Biochemist: The target is a HEPN domain-containing protein from Thermoprotei: MSLEEYVLELASKDLDPQERARESIQVARDLLEQAREELEKGDVRQVAEKAWSAAALAVKAYAWWREGKRLVSHGDLWTYKRRMEAEIGEWVYNTWAIAHSIYTCFYEGWCSREDVEKALKEVEKLVDEVESRIKLQSSGRQYGENKLKP

The starting design is a 72-residue minibinder: SIMDEIKKILAKILTRLFEQRVKEILDDHKETGGSKLSDEEAIEKIKETREYYARKFRELSEEAQRKVEAAQ

Predicted starting complex, target first:
């Protein structure tokens, strides 16, 4: 869990799911801005960590927005990401896989600058898409309008 | 320091939440032409909102401080 994710959880205790979704996606965008700064400095590790955290926050934001659902474990994220693939597009899988791969390749020492820069661009696309969907809702009723009940 | 970073992130998040709440107050006032929220009521709600987030910043900073100290 990144420091940004920790502080977001701390600040979000009293927020409803729609507010949590909006703030989660804004923190994801903050991380992407920081990642671009780290890329200019050549700090590949920081780029990879921030990109992964932003991707995870985008999925968490989508779950809050769509269902009012808290995602807790890494397995929760992988499972929910499949729903995003179905609703947004198959490219979400590639973005998620790239972000996750960059997270692991850094610790194994085979990440290149080009790999993390590519991942950053893909994660930016994911964050943009999720934010766009959240903003298209003109009311705070998405949570209560869950039309995909099992 | 780690606390300086926490406070920086917290301030950014709380400022954004404050601004969103103010926008909601102003949208309510504008939408009703002042019938739901008068000018005076909107001003008072904004002042209360500012005081609320100033208090939240202090309280959450103190909570984070205790957690950082407990982790050391």
């Amino acid at each position: 869990m990144s420091l940004e994710e920790y502080v977001l959880e701390l600040a979000s205790k009293d927020l409803d799911p729609q507010e949590r979704a909006r703030e989660s996606i804004q923190v994801a965008r903050d991380l992407l801005e920081q990642a671009r700064e780290e890329l200019e400095k050549g700090d590949v590790r920081q780029v990879a960590e921030k990109a992964w955290s932003a991707a995870a926050l985008a999925v968490k934001a989508y779950a809050w927005w769509r269902e009012g659902k808290r995602l807790v474990s890494h397995g929760d994220l992988w499972t929910y990401k499949r729903r995003m693939e179905a609703e947004i597009g198959e490219w979400v899988y590639n973005t998620w896989a790239i972000a996750h791969s960059i997270y692991t390749c850094f610790y194994e020492g085979w990440c290149s600058r080009e790999d993390v820069e590519k991942a950053l661009k893909e994660v930016e696309k994911l964050v943009d898409e999720v934010e766009s969907r959240i903003k298209l809702q003109s009311s705070g009723r998405q949570y209560g309008e869950n039309k995909l009940k099992p | 320091s780690i606390m300086d970073e926490i406070k920086k992130i917290l301030a950014k998040i709380l400022t954004r939440l404050f601004e969103q709440r103010v926008k909601e107050i102003l949208d309510d006032h504008k939408e009703t032409g002042g019938s739901k929220l008068s000018d005076e009521e909107a001003i008072e709600k904004i002042k209360e909102t500012r005081e609320y987030y100033a208090r939240k910043f202090r309280e959450l900073s103190e909570e984070a401080q205790r957690k950082v100290e407990a982790a050391q």

How does it sit on the target?

Structural biologist: The structures and outcomes here are computed predictions, plausible but untested by experiment. On the binder's first helix, I6, I9, L10 and I13 cover a largely hydrophobic patch around target V7, while L17 rests against target L15 and E23. Binder K12 forms a salt bridge with target D30, R16 with target E23 and D30, and R21 with target E19. From the second helix, K56 pairs with target D14, and L60, E63 and K67 lie along the target helix bearing Y6, L10 and K13.

Biochemist: What does L17E+E63N do?

Structural biologist: It is predicted to bind far worse than the start, with no reliable placement. Glutamate puts a charge where leucine met target L15 and the acidic E23, and asparagine cannot keep the salt bridge to target K13. Either substitution could be responsible.

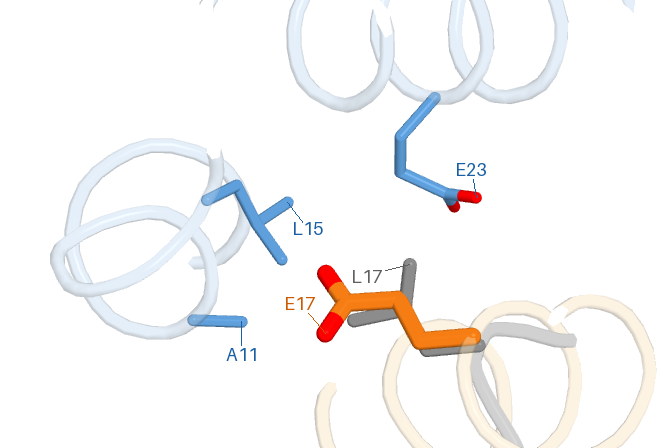
L17E laid onto the earlier pose near target A11, L15 and E23, with the old side chain gray, the new one orange and target residues blue. These views use one predicted model apiece and draw its polar contacts as dashes; the text goes by what most predictions agree on, which may be fewer bonds.

Biochemist: And R16N?

Structural biologist: The modelled interface deteriorates sharply, and the binder's position becomes uncertain. Arginine bridges target E23 and D30 while leaning on Q26. Asparagine is neutral and probably too short to span them.

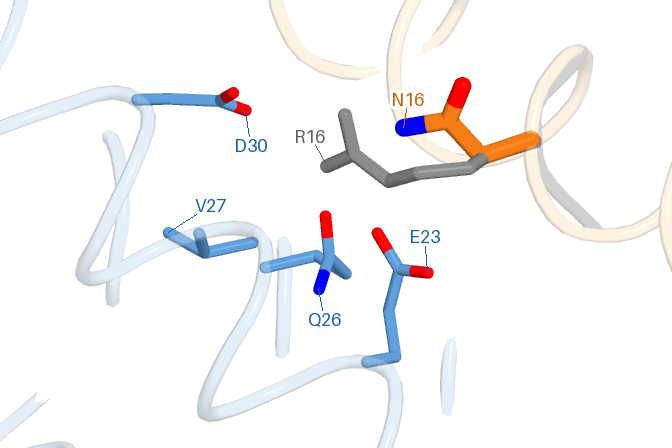
R16N laid onto the earlier pose, with target E23, Q26, V27 and D30.

Biochemist: What about R16Y?

Structural biologist: Predicted binding is again far worse, without a dependable pose. Tyrosine offers more bulk than asparagine but no positive charge, which suggests that size alone cannot satisfy this acidic patch.

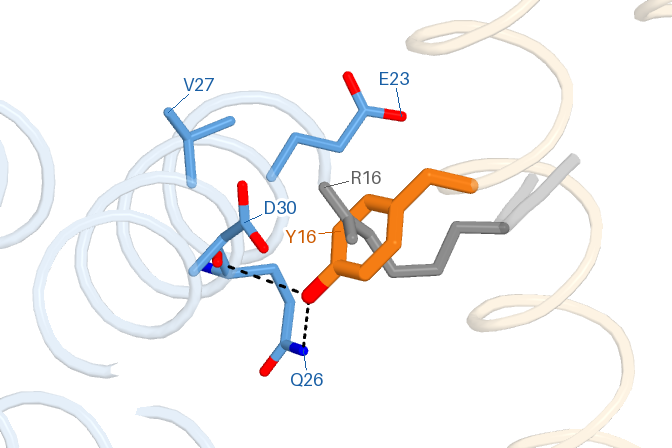
R16Y beside target E23, Q26, V27 and D30.

Biochemist: How does I13L+L60Y compare?

Structural biologist: It is predicted to bind about as well, so the start remains the incumbent. Leucine at 13 keeps target E23 but loses V7, L8 and V27, and binder K12 loses its salt bridge. Meanwhile, Y60 retains the packing against target L10 and A11 and adds a hydrogen bond to D14. Gain and losses may offset each other.

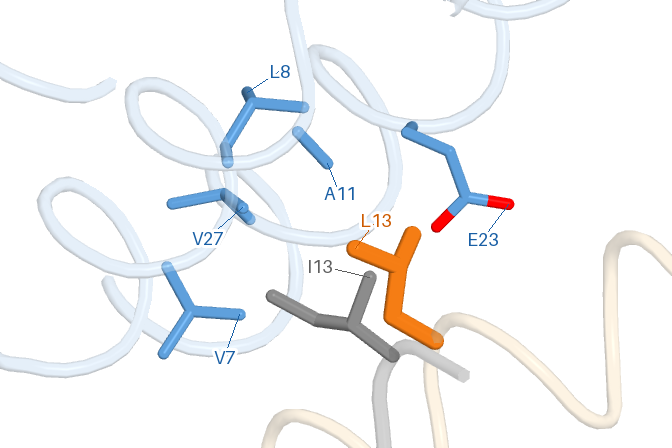
I13L among target V7, L8, A11, E23 and V27.

Biochemist: What happens with L17I?

Structural biologist: The modelled interface improves, making this the incumbent. Isoleucine touches the same target residues, L15 and E23. Elsewhere, binder E5 gains target L3, binder I13 trades target E23 for A11, and binder L60 loses that alanine. Branching closer to the backbone may adjust how the helix sits, though the contacts give no clear explanation.

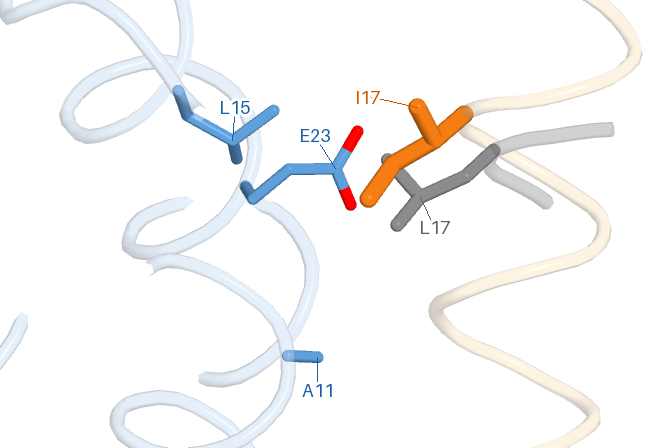
L17I with target A11, L15 and E23.

Biochemist: On that background, what about I6W+I17Y?

Structural biologist: This variant is predicted to bind far worse and cannot be placed with confidence. The isoleucines had fitted against target L3 and V7, and L15 and E23, respectively. Large rings may crowd either site.

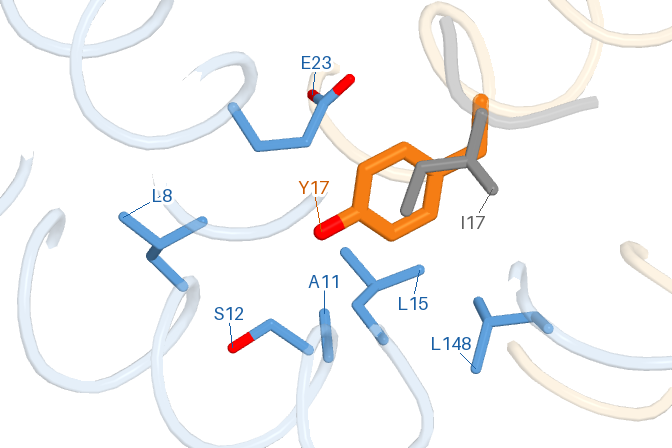
I17Y amid target L8, A11, S12, L15, E23 and L148.

Biochemist: And D28Y+K67D?

Structural biologist: Predicted binding is better, and both join L17I in the incumbent. Late in the first helix, D28 had no lasting partner, whereas tyrosine packs against L148 in a target loop, as binder I25 now does too. On the second helix, aspartate keeps lysine's contact with target Y6 and adds a hydrogen bond to it. Either site could supply the gain.

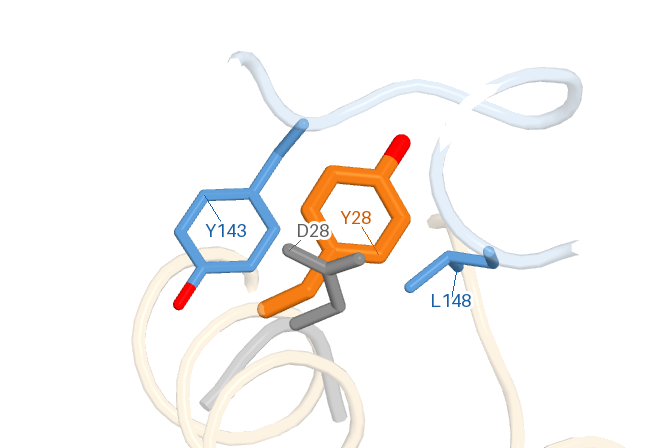
D28Y near target Y143 and L148.

Biochemist: How does E31H+A64L fare?

Structural biologist: The modelled interface deteriorates, so neither is kept. Both turn glancing contacts into packing, H31 against target Y143 and L64 against target Y6 and L10. However, binder L60 and D67 lose their own packing on target L10 and Y6, so the larger leucine may be displacing its neighbours.

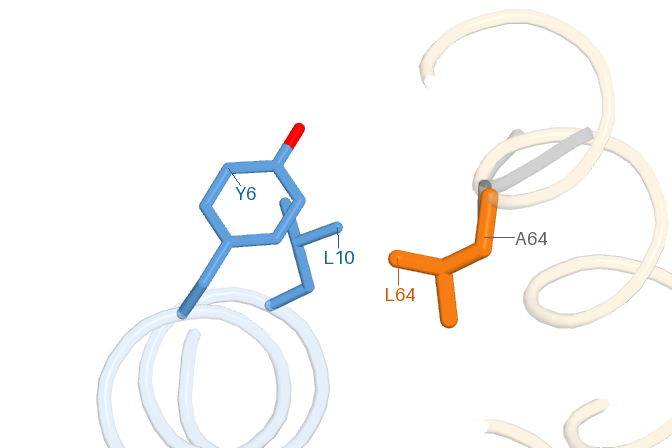
A64L beside target Y6 and L10.

Biochemist: What comes of K12R+E24D?

Structural biologist: Predicted binding is essentially unchanged, and the incumbent stays. Arginine preserves the salt bridge to target D30. The shorter acid at 24 no longer sits close to target E19 and just brushes K147 and L148. Binder R21 and Y53 gain hydrogen bonds to the backbone of target P150, without evident net benefit.

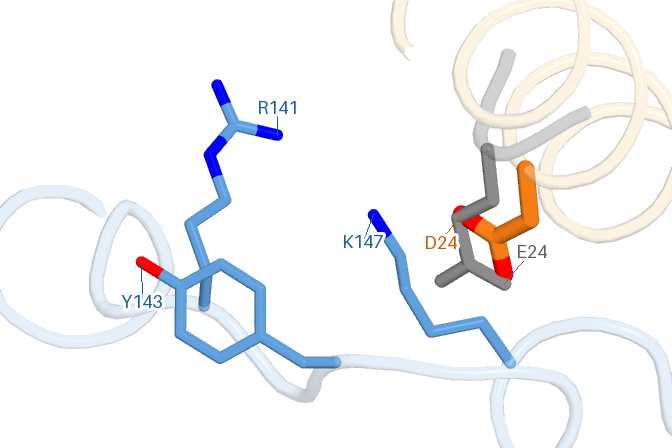
E24D with target R141, Y143 and K147.

Biochemist: And E24N+D39K?

Structural biologist: The pair is predicted to bind better, and both are carried forward. Asparagine removes a negative charge near target E19 and grazes Q142, K147 and L148. Binder R21 gains packing against target K149, despite their like charges, and a hydrogen bond to the P150 backbone. Position 39, on the second helix, has no persistent contact before or after. Less repulsion is a plausible reason, but both substitutions make the binder more positive, so neither earns sole credit.

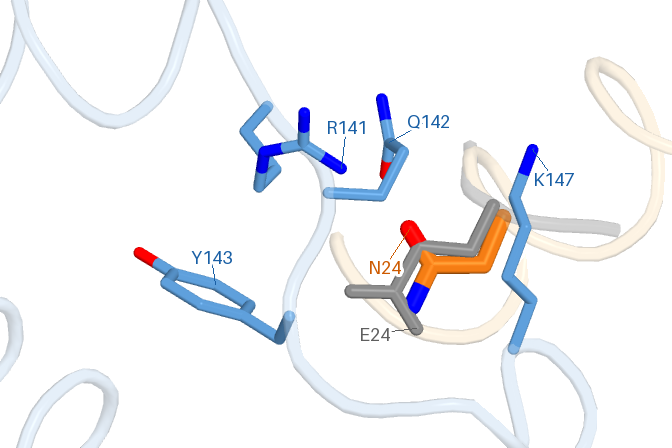
E24N with target R141, Q142, Y143 and K147.

Biochemist: What does S35K do?

Structural biologist: The modelled interface holds level, and serine stays. Neither side chain engages the target steadily from this binder loop.

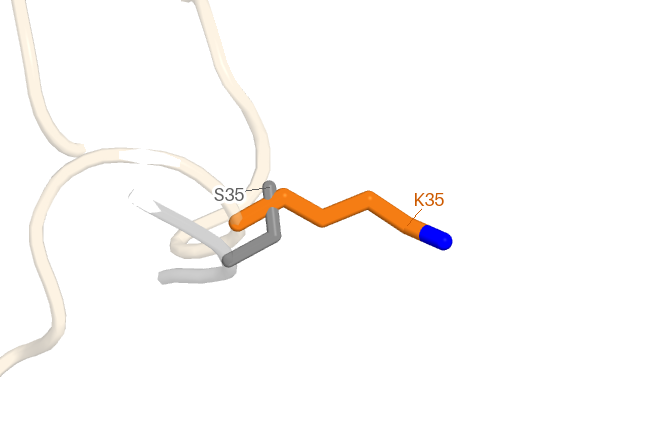
S35K, with no target residue close enough to draw.

Biochemist: What about I17K+Y28R?

Structural biologist: Predicted binding is far worse than the incumbent's. Lysine still touches target E23 but loses L15, and arginine gives up tyrosine's hold on target L148. Binder K12 also loses its salt bridge. Both target leucines probably prefer nonpolar partners, though the two effects cannot be separated.

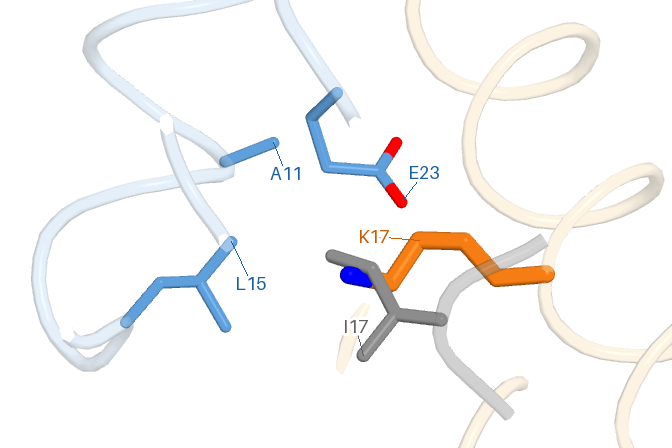
I17K near target A11, L15 and E23.

Biochemist: How does Q20H+K36G turn out?

Structural biologist: There is no appreciable change in predicted binding, so neither is adopted. Histidine packs against target R22 and hydrogen-bonds to it, where glutamine hardly reached. Binder R21 also ends up near that positive residue, perhaps cancelling the benefit. Loop position 36 stays out of the interface.

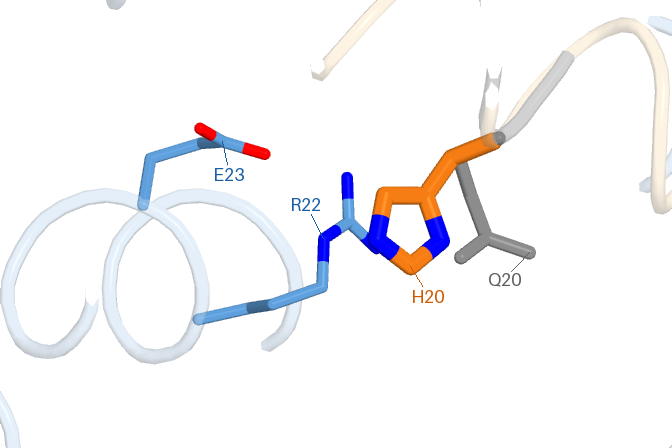
Q20H beside target R22 and E23.

Biochemist: And E31D?

Structural biologist: The variant is predicted to bind much like the incumbent, which stands. Glutamate's salt bridge to target K147 gives way to packing and a hydrogen bond with target Y143, apparently an even exchange.

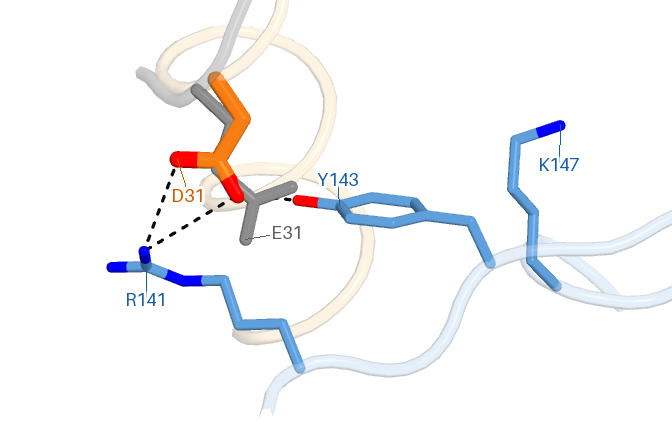
E31D with target R141, Y143 and K147.

Biochemist: What happens with I6A+L60V?

Structural biologist: The modelled interface neither improves nor deteriorates, and the incumbent is retained. Alanine keeps target L3 but loses V7, while valine still reaches target L10. Binder I13 loses target A11, and binder Y52 gains a hydrogen bond to target D14. Smaller nonpolar side chains seem tolerable here, at least together.

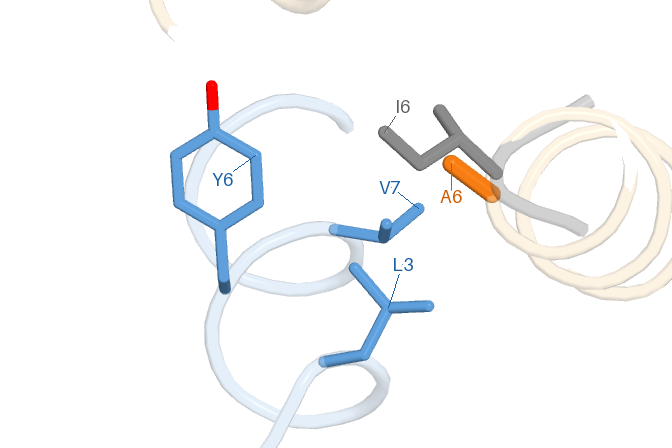
I6A near target L3, Y6 and V7.

Biochemist: And I6L+R16M?

Structural biologist: The modelled interface deteriorates greatly. Leucine keeps target L3 and V7 and adds Y6, but methionine retains only target Q26, losing the salt bridges to E23 and D30. The missing charge is the likelier cause given the other variants at 16, although I6L may contribute.

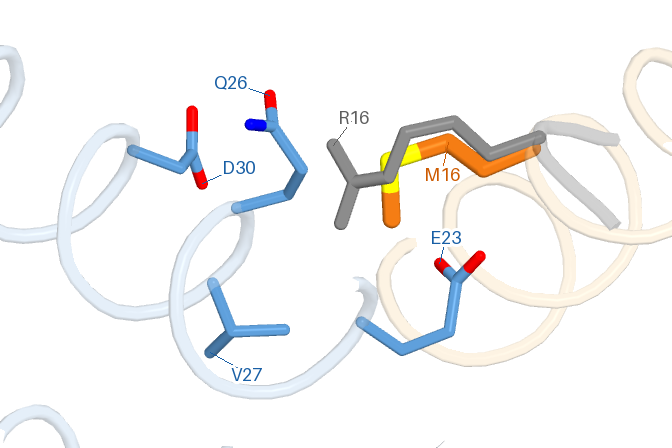
R16M beside target E23, Q26, V27 and D30.

Biochemist: Which design comes out best overall?

Structural biologist: The incumbent carrying L17I+E24N+D28Y+D39K+K67D, which has a confidently modelled interface and is predicted to bind far better than the start: SIMDEIKKILAKILTRIFEQRVKNILDYHKETGGSKLSKEEAIEKIKETREYYARKFRELSEEAQRDVEAAQ

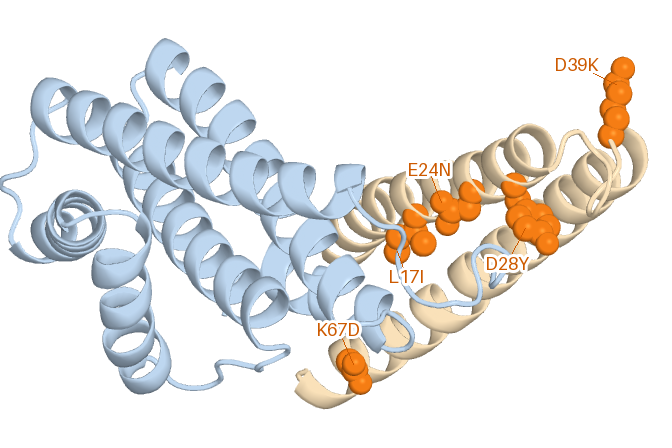
The final complex, with the target pale blue, the binder pale orange and side chains that differ from the start as orange spheres.

Biochemist: So what does this target want from a binder?

Structural biologist: The predictions favor arginine at binder position 16, spanning target E23 and D30, with positive side chains at 12 and 21 alongside. They also favor an aliphatic face at binder 6, 9, 10 and 13 around target V7, and isoleucine over leucine at 17, against target L15. The second helix supplies a nonpolar residue at 60 for target L10, and salt bridges from 56 and 63 to target D14 and K13.

Tyrosine at 28 against target L148 is favored together with aspartate at 67 against target Y6, as is neutral asparagine at 24 together with lysine at 39, though each is supported only as part of its pair.

The predictions argue most directly against an uncharged residue at 16. Paired substitutions also caution against charged or aromatic residues at 17, and possibly against tryptophan at 6, arginine at 28 or extra bulk at 64. The changes in the binder's loop bring no predicted gain, and added contacts need not help when existing ones are lost.